The starting design is a helical minibinder of 78 residues that lays its first two helices against an EVE domain-containing protein from Chloroflexota.

Target: MPNTYWLINLKSEEYLKNSSNKRNQIFTNRDNKKVSRMLSGDMLIFYISDKNRFVGISEIRSDEAEELSNKNLSIKVKKINHLNINNSVDGDQIGPRLEYVKRWAPEKWRLAMVGSLHIISQNDYNLIDSSIKSHLN

Starting design: SDEDVEDAVEDAFHAYGDQLSPEDLELIAALVNGDMAGFTQTMKDKLIAALRRFRKLAEGHIEDPEELMERLEKIVQQ

The two are predicted to dock like this:
Amino acid sequence: MPNTYWLINLKSEEYLKNSSNKRNQIFTNRDNKKVSRMLSGDMLIFYISDKNRFVGISEIRSDEAEELSNKNLSIKVKKINHLNINNSVDGDQIGPRLEYVKRWAPEKWRLAMVGSLHIISQNDYNLIDSSIKSHLN
Amino acid sequence: SDEDVEDAVEDAFHAYGDQLSPEDLELIAALVNGDMAGFTQTMKDKLIAALRRFRKLAEGHIEDPEELMERLEKIVQQ
């Protein structure tokens, strides 16, 4: 069965708040409909919009999110590769190459990232994953 | 719900956003991203005008545009 490749657009502060949590990814309730579609085995790419960086990949490890007391959503994940934001993939290096952004002028590719959660192609996932792996050195 | 309304704007933004002026893009992107903290009433008025222009662009994509606009204006004004 084909997995879904998710891309989350976060500000660095939000990303860092969750970064110590090794087993769960937190989403705001605004994303409830999209998060409810996530299945174990799906991949989640992290784009940090205020820094313009692709920083990491996690694997979704449950079919069901848990609603927290503050109404945020929690889903189990396995962290695959997560870079330090300051030593991560520059968005302008790979963003304009994504199939997901083709409707936008190359210099405006970041407008495709507007919104918190996106579904991208496997080809786009592979490009981002390869770039992240290159930065692990 | 407000989530359904914001999802509809986000979907239309990705379908038609490249036809908007730069100022309208910035305002609507701020709405979709939830980055409206610190908007003055002037900025809110401009955003409502931008949404009305955007609705006209996206009318074939939207099933109930009058209801959508009414709900969006409430969200912007809160």

On the binder's helix 1, E3 rests against target R30, while D4, E6 and E10 form salt bridges with a basic patch made of target R30, K33 and K34. Binder F13, L25, A29 and V32 cover the target's hydrophobic W104, L111 and V114. Binder H14 and N33 hydrogen-bond to the target backbone, and loop residue D35 pairs with target K11. All structures and effects on binding described here are computed, not measured.

The mutant E6->I/Q77->N scores above the starting design. Position 6 gives up its salt bridge with target R30, which the isoleucine only grazes, and position 77 on helix 4 has no lasting target contact in either form. These contacts do not explain the gain. Both mutations are carried forward.

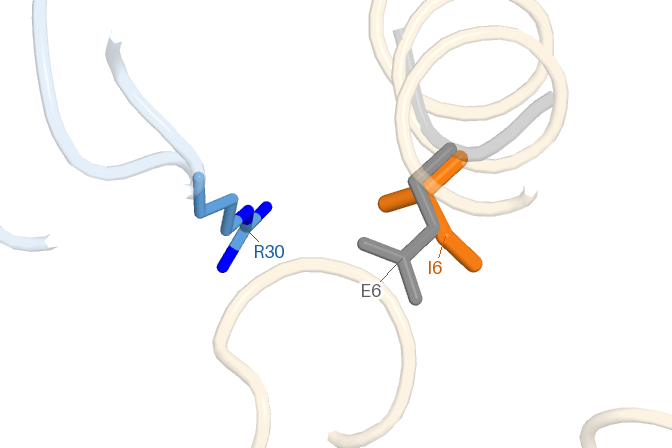
E6->I beside target R30, with the old side chain in gray, the new one in orange and target residues in blue. The close-ups each come from a single predicted structure, whose polar contacts are dashed; a bond that most other predictions lack is treated as absent in the text.

H14->Q ranks lower than the best design so far and is dropped. The histidine hydrogen-bonds to the backbone of target V114, lies against target A112 and bonds through its own backbone to target R103. The mutant cannot be placed reliably, but a flexible amide may be a poor substitute for the ring.

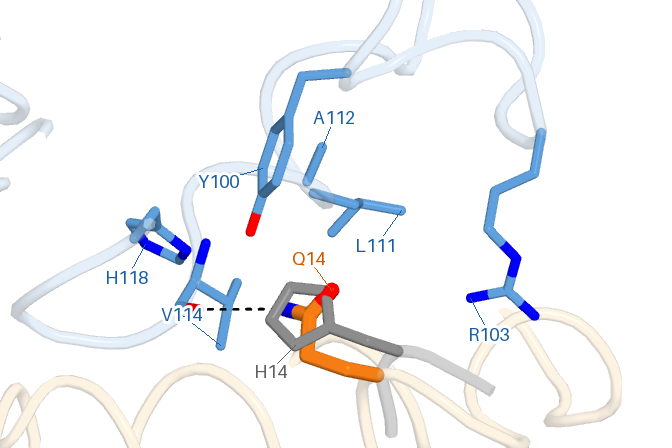
H14->Q among target Y100, R103, L111, A112, V114 and H118.

H14->G/N33->D comes out far behind in the prediction, with no dependable pose. Glycine removes the histidine ring, and aspartate lacks the amide donor with which N33 probably bonds to the backbone of target G115. Either loss could be responsible, and neither mutation is kept.

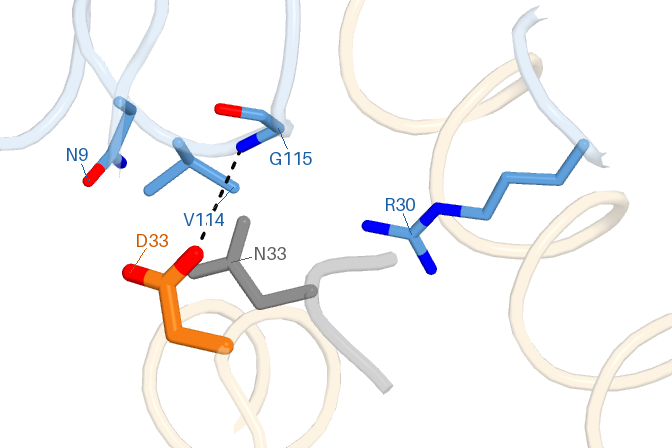
N33->D with target N9, R30, V114 and G115.

E3->N/D18->T ranks higher and becomes the best design so far. N3 stays against target R30 and adds a hydrogen bond to the backbone of target N29. T18 touches target R103 as well as W104, whose ring may prefer threonine's methyl group to a carboxylate. Target R30 also gains contact with binder I6 and a salt bridge with D7, while losing its bond to the backbone of binder V32. The credit cannot be divided between the mutations.

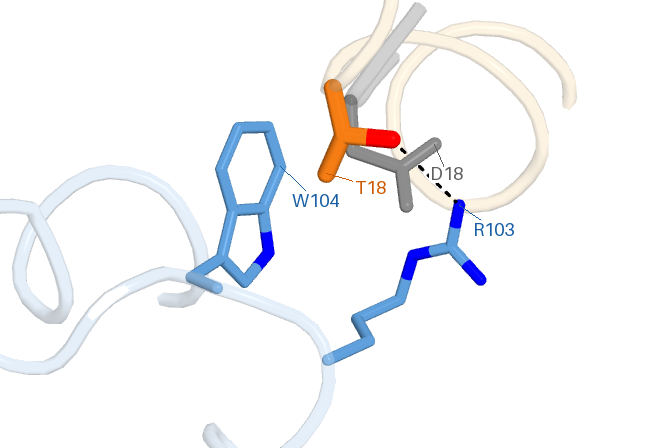
D18->T next to target R103 and W104.

With H14->S/T18->V, the design scores far below the best so far, and its placement is uncertain. Serine is probably too short to reproduce the histidine's contacts with target A112 and V114, while valine removes a hydroxyl beside target R103. H14 and T18 stay.

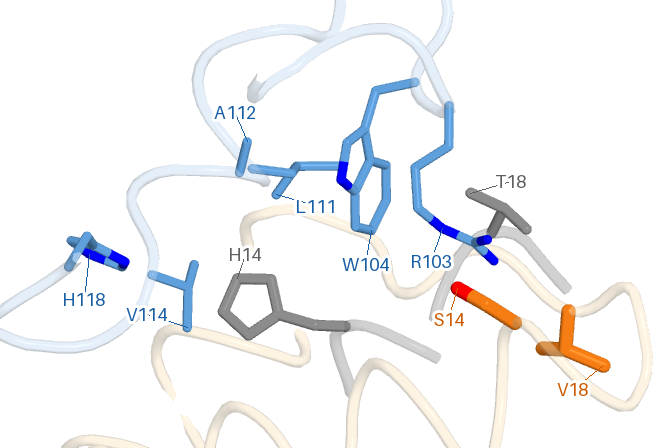
H14->S/T18->V laid onto the earlier design's pose, near target R103, W104, L111, A112, V114 and H118.

L25->A/N33->I ranks far lower and is set aside. On helix 2, L25 sits against target W104, which alanine hardly reaches. Isoleucine cannot make the N33 hydrogen bond to target G115 and only brushes target V114. Helix 1 also loses packing against target R30 and A112, suggesting a looser fit overall.

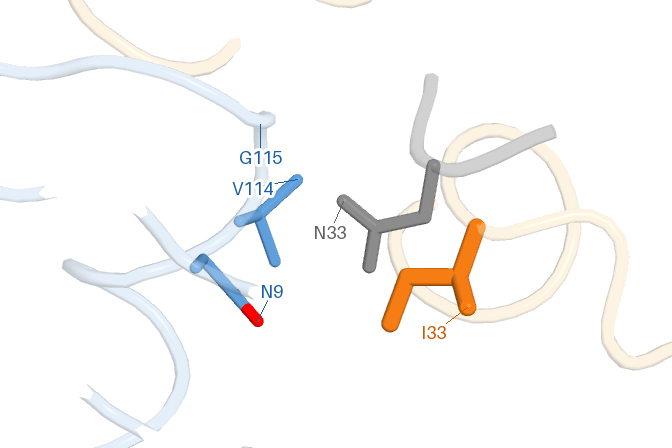
N33->I with target N9, V114 and G115.

R55->V/N77->Q scores about level with the best design so far, which remains in place. The positions lie on helices 3 and 4 and make no persistent contact with the target before or after, consistent with the neutral result.

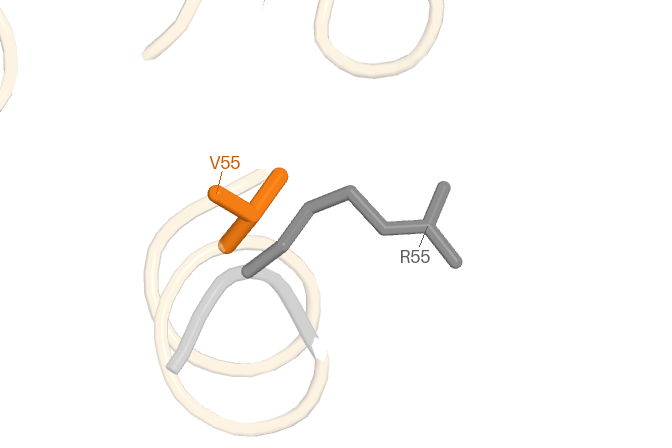
R55->V, with no target residue close enough to be drawn.

The prediction puts N3->Q/E10->L far behind, and the pair is discarded. No reliable pose emerges, but leucine cannot replace the salt bridges from E10 to target R30 and K34, a plausible cause. The longer glutamine may also disturb the hydrogen bond from position 3 to target N29.

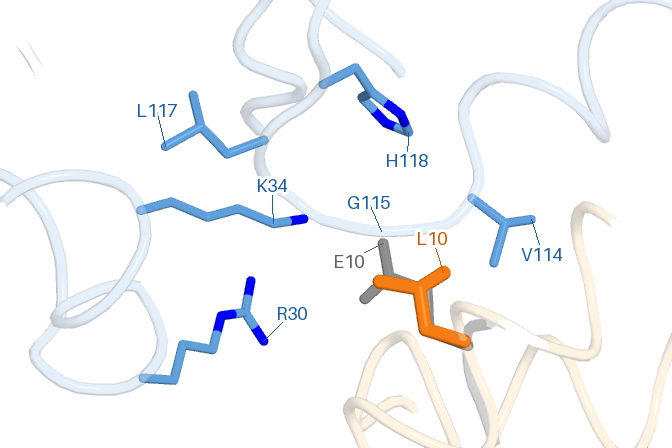
E10->L among target R30, K34, V114, G115, L117 and H118.

P22->D/N77->Q comes out ahead in the prediction, and both mutations are kept. Proline 22 on helix 2 has no stable partner, whereas aspartate forms a salt bridge with target K108. Position 77 returns to glutamine, still without a lasting contact. The new charge pair is the likelier explanation, though it is not tested alone.

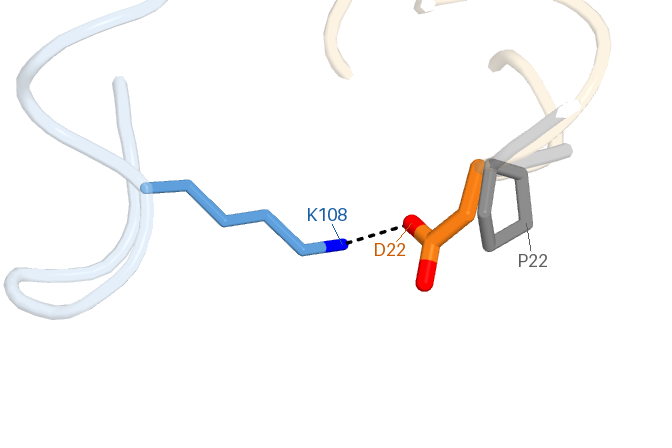
P22->D beside target K108.

A15->E/D35->P scores below the best design so far and is not retained. Position 15 bonds to target R103 through its backbone, so glutamate preserves that bond, but it gains no salt bridge. Proline in the loop removes the pairing of D35 with target K11, which may account for the decline.

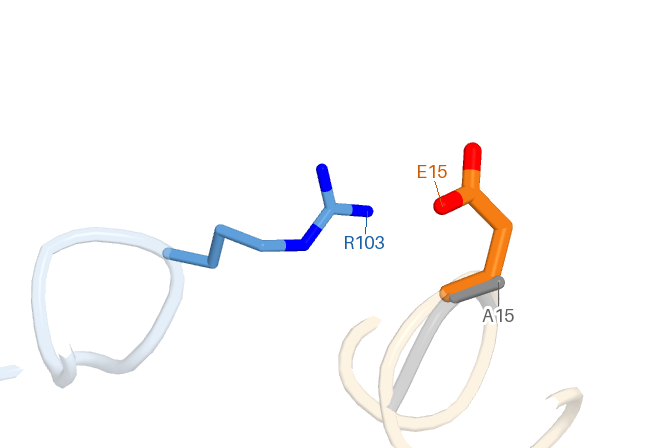
A15->E beside target R103.

N3->E/N33->H ranks far lower, so both asparagines remain. Glutamate loses the hydrogen bond to target N29 and only skims target R30. Histidine keeps the bond to target G115 and lies against it and V114, while binder D4 gains a salt bridge with target K33 and binder E10 meets G115. The contacts do not readily explain so large a drop, though the bulkier ring may fit less comfortably.

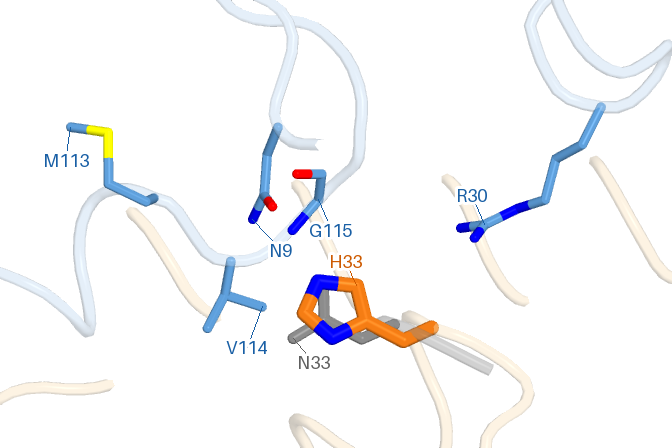
N33->H among target N9, R30, M113, V114 and G115.

E10->D/F13->T falls far behind in the prediction and is dropped, without a trustworthy pose. Aspartate keeps the charge of E10 but may be too short to reach both target R30 and K34. Threonine removes the aromatic ring that spans target W104, L111 and V114, probably leaving that surface poorly covered.

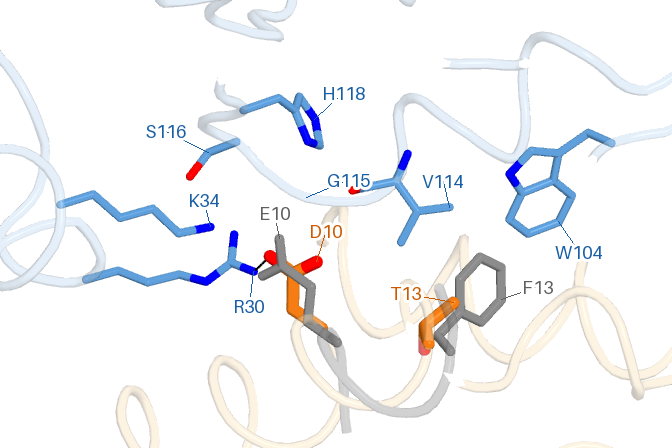
E10->D/F13->T with target residues including R30, K34, W104 and V114.

A29->F scores far below the best design so far. Alanine sits against target V114, and phenylalanine reaches target L111 as well. However, binder H14 loses its hydrogen bond to V114 and its contact with target A112, and binder N33 comes away from V114. The large ring seems to wedge the surfaces apart, showing how a local gain can cost contacts elsewhere. Alanine stays.

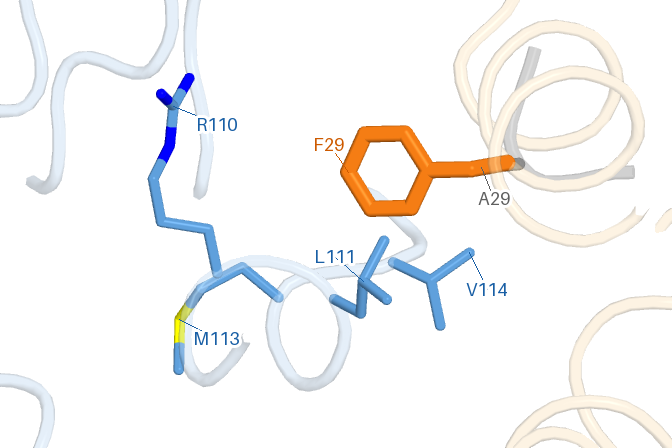
A29->F near target R110, L111, M113 and V114.

F54->L ranks higher and is carried forward. Neither side chain at this helix 3 position keeps in touch with the target, yet binder H14 now also packs against target V114. The smaller residue may let the binder's helices settle differently, although the contacts offer no direct explanation.

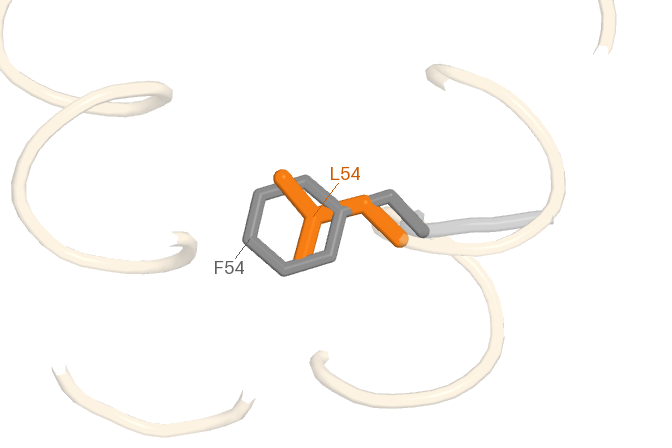
F54->L, with no target residue near enough to be shown.

N3->D/D24->E comes out behind in the prediction and is set aside. Aspartate rests against target R30 just as N3 now does, without forming a salt bridge, and position 24 on helix 2 has no regular partner either way. Binder I6 loses its contact with R30, which may contribute.

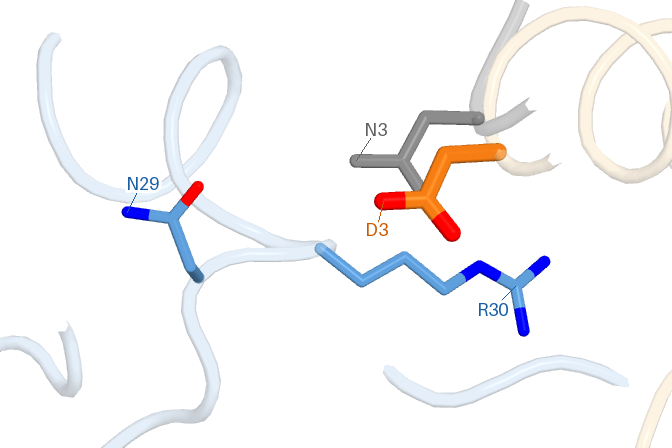
N3->D beside target N29 and R30.

D7->E/V32->M ranks far lower, and neither mutation is kept. The longer acid switches its salt bridge from target R30 to K33. Methionine still touches target V114 and adds a bond from its backbone to R30, and binder E10 meets target G115. Meanwhile, binder H14 and A29 lose their packing against V114, and N33 loses its hydrogen bond to G115. The longer side chains may shift the binder off this target loop.

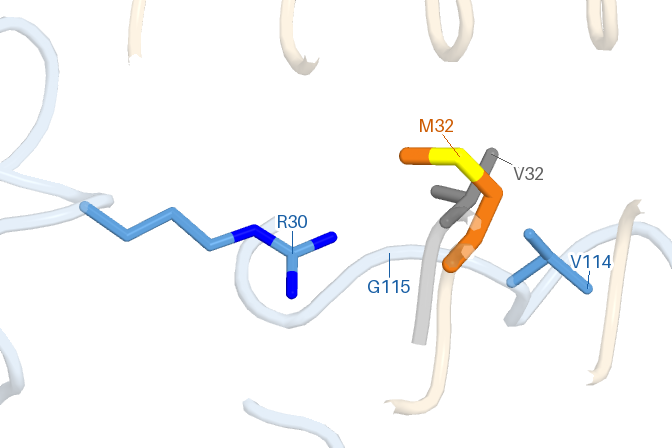
V32->M with target R30, V114 and G115.

E10->H/A15->Y scores below the best design so far and is not adopted. H10 trades the salt bridges with target R30 and K34 for hydrogen bonds to K34 and the target V114 backbone, plus contact with G115. Y15 leans on target R103 but loses the backbone bond to it. Binder N3 and H14 find new partners in target N32 and Y100, respectively, yet H14 lets go of V114 and binder L25 leaves target L111. The new contacts apparently do not make up for the old.

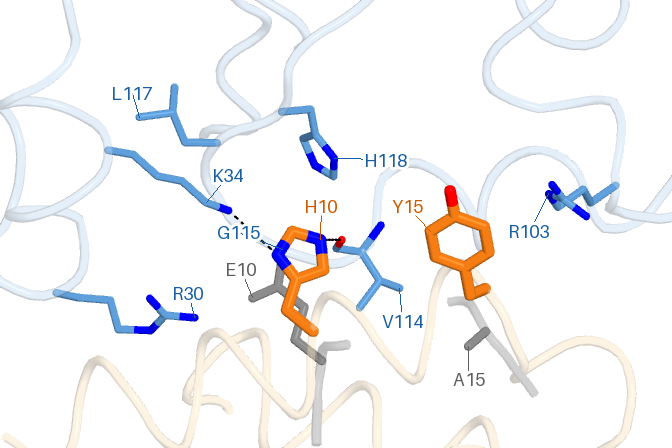
E10->H/A15->Y with target residues including R30, K34, R103, V114 and G115.

The best design overall carries E3->N/E6->I/D18->T/P22->D/F54->L. It ranks far higher than the start, and its interface is predicted with confidence.

Final design: SDNDVIDAVEDAFHAYGTQLSDEDLELIAALVNGDMAGFTQTMKDKLIAALRRLRKLAEGHIEDPEELMERLEKIVQQ

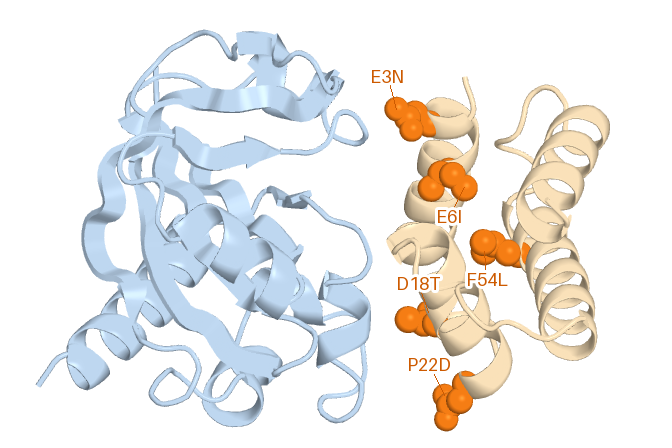
The final complex, with the target in pale blue, the binder in pale orange and side chains that differ from the start as orange spheres.

The predictions favor a binder that fits closely around target V114 and G115, with histidine at binder position 14 and asparagine at 33 bonding to their backbone. Beside these, they favor an aromatic F13 and an aliphatic L25 over target W104 and L111, and a small A29 and compact V32 against V114. The evidence is clearest for H14 and A29, which are each tested alone.

Around that center, the favored design meets target charges with acids: binder D7 with R30, E10 with R30 and K34, D22 with K108, and D35 with K11. It has neutral side chains at binder positions 3, 6 and 18, so more negative charge is not always better, and leucine at 54 away from the interface. The changes to avoid are replacing H14, adding bulk beside target V114, trimming the hydrophobic cover of target W104, and giving up the salt bridges of E10 or D35.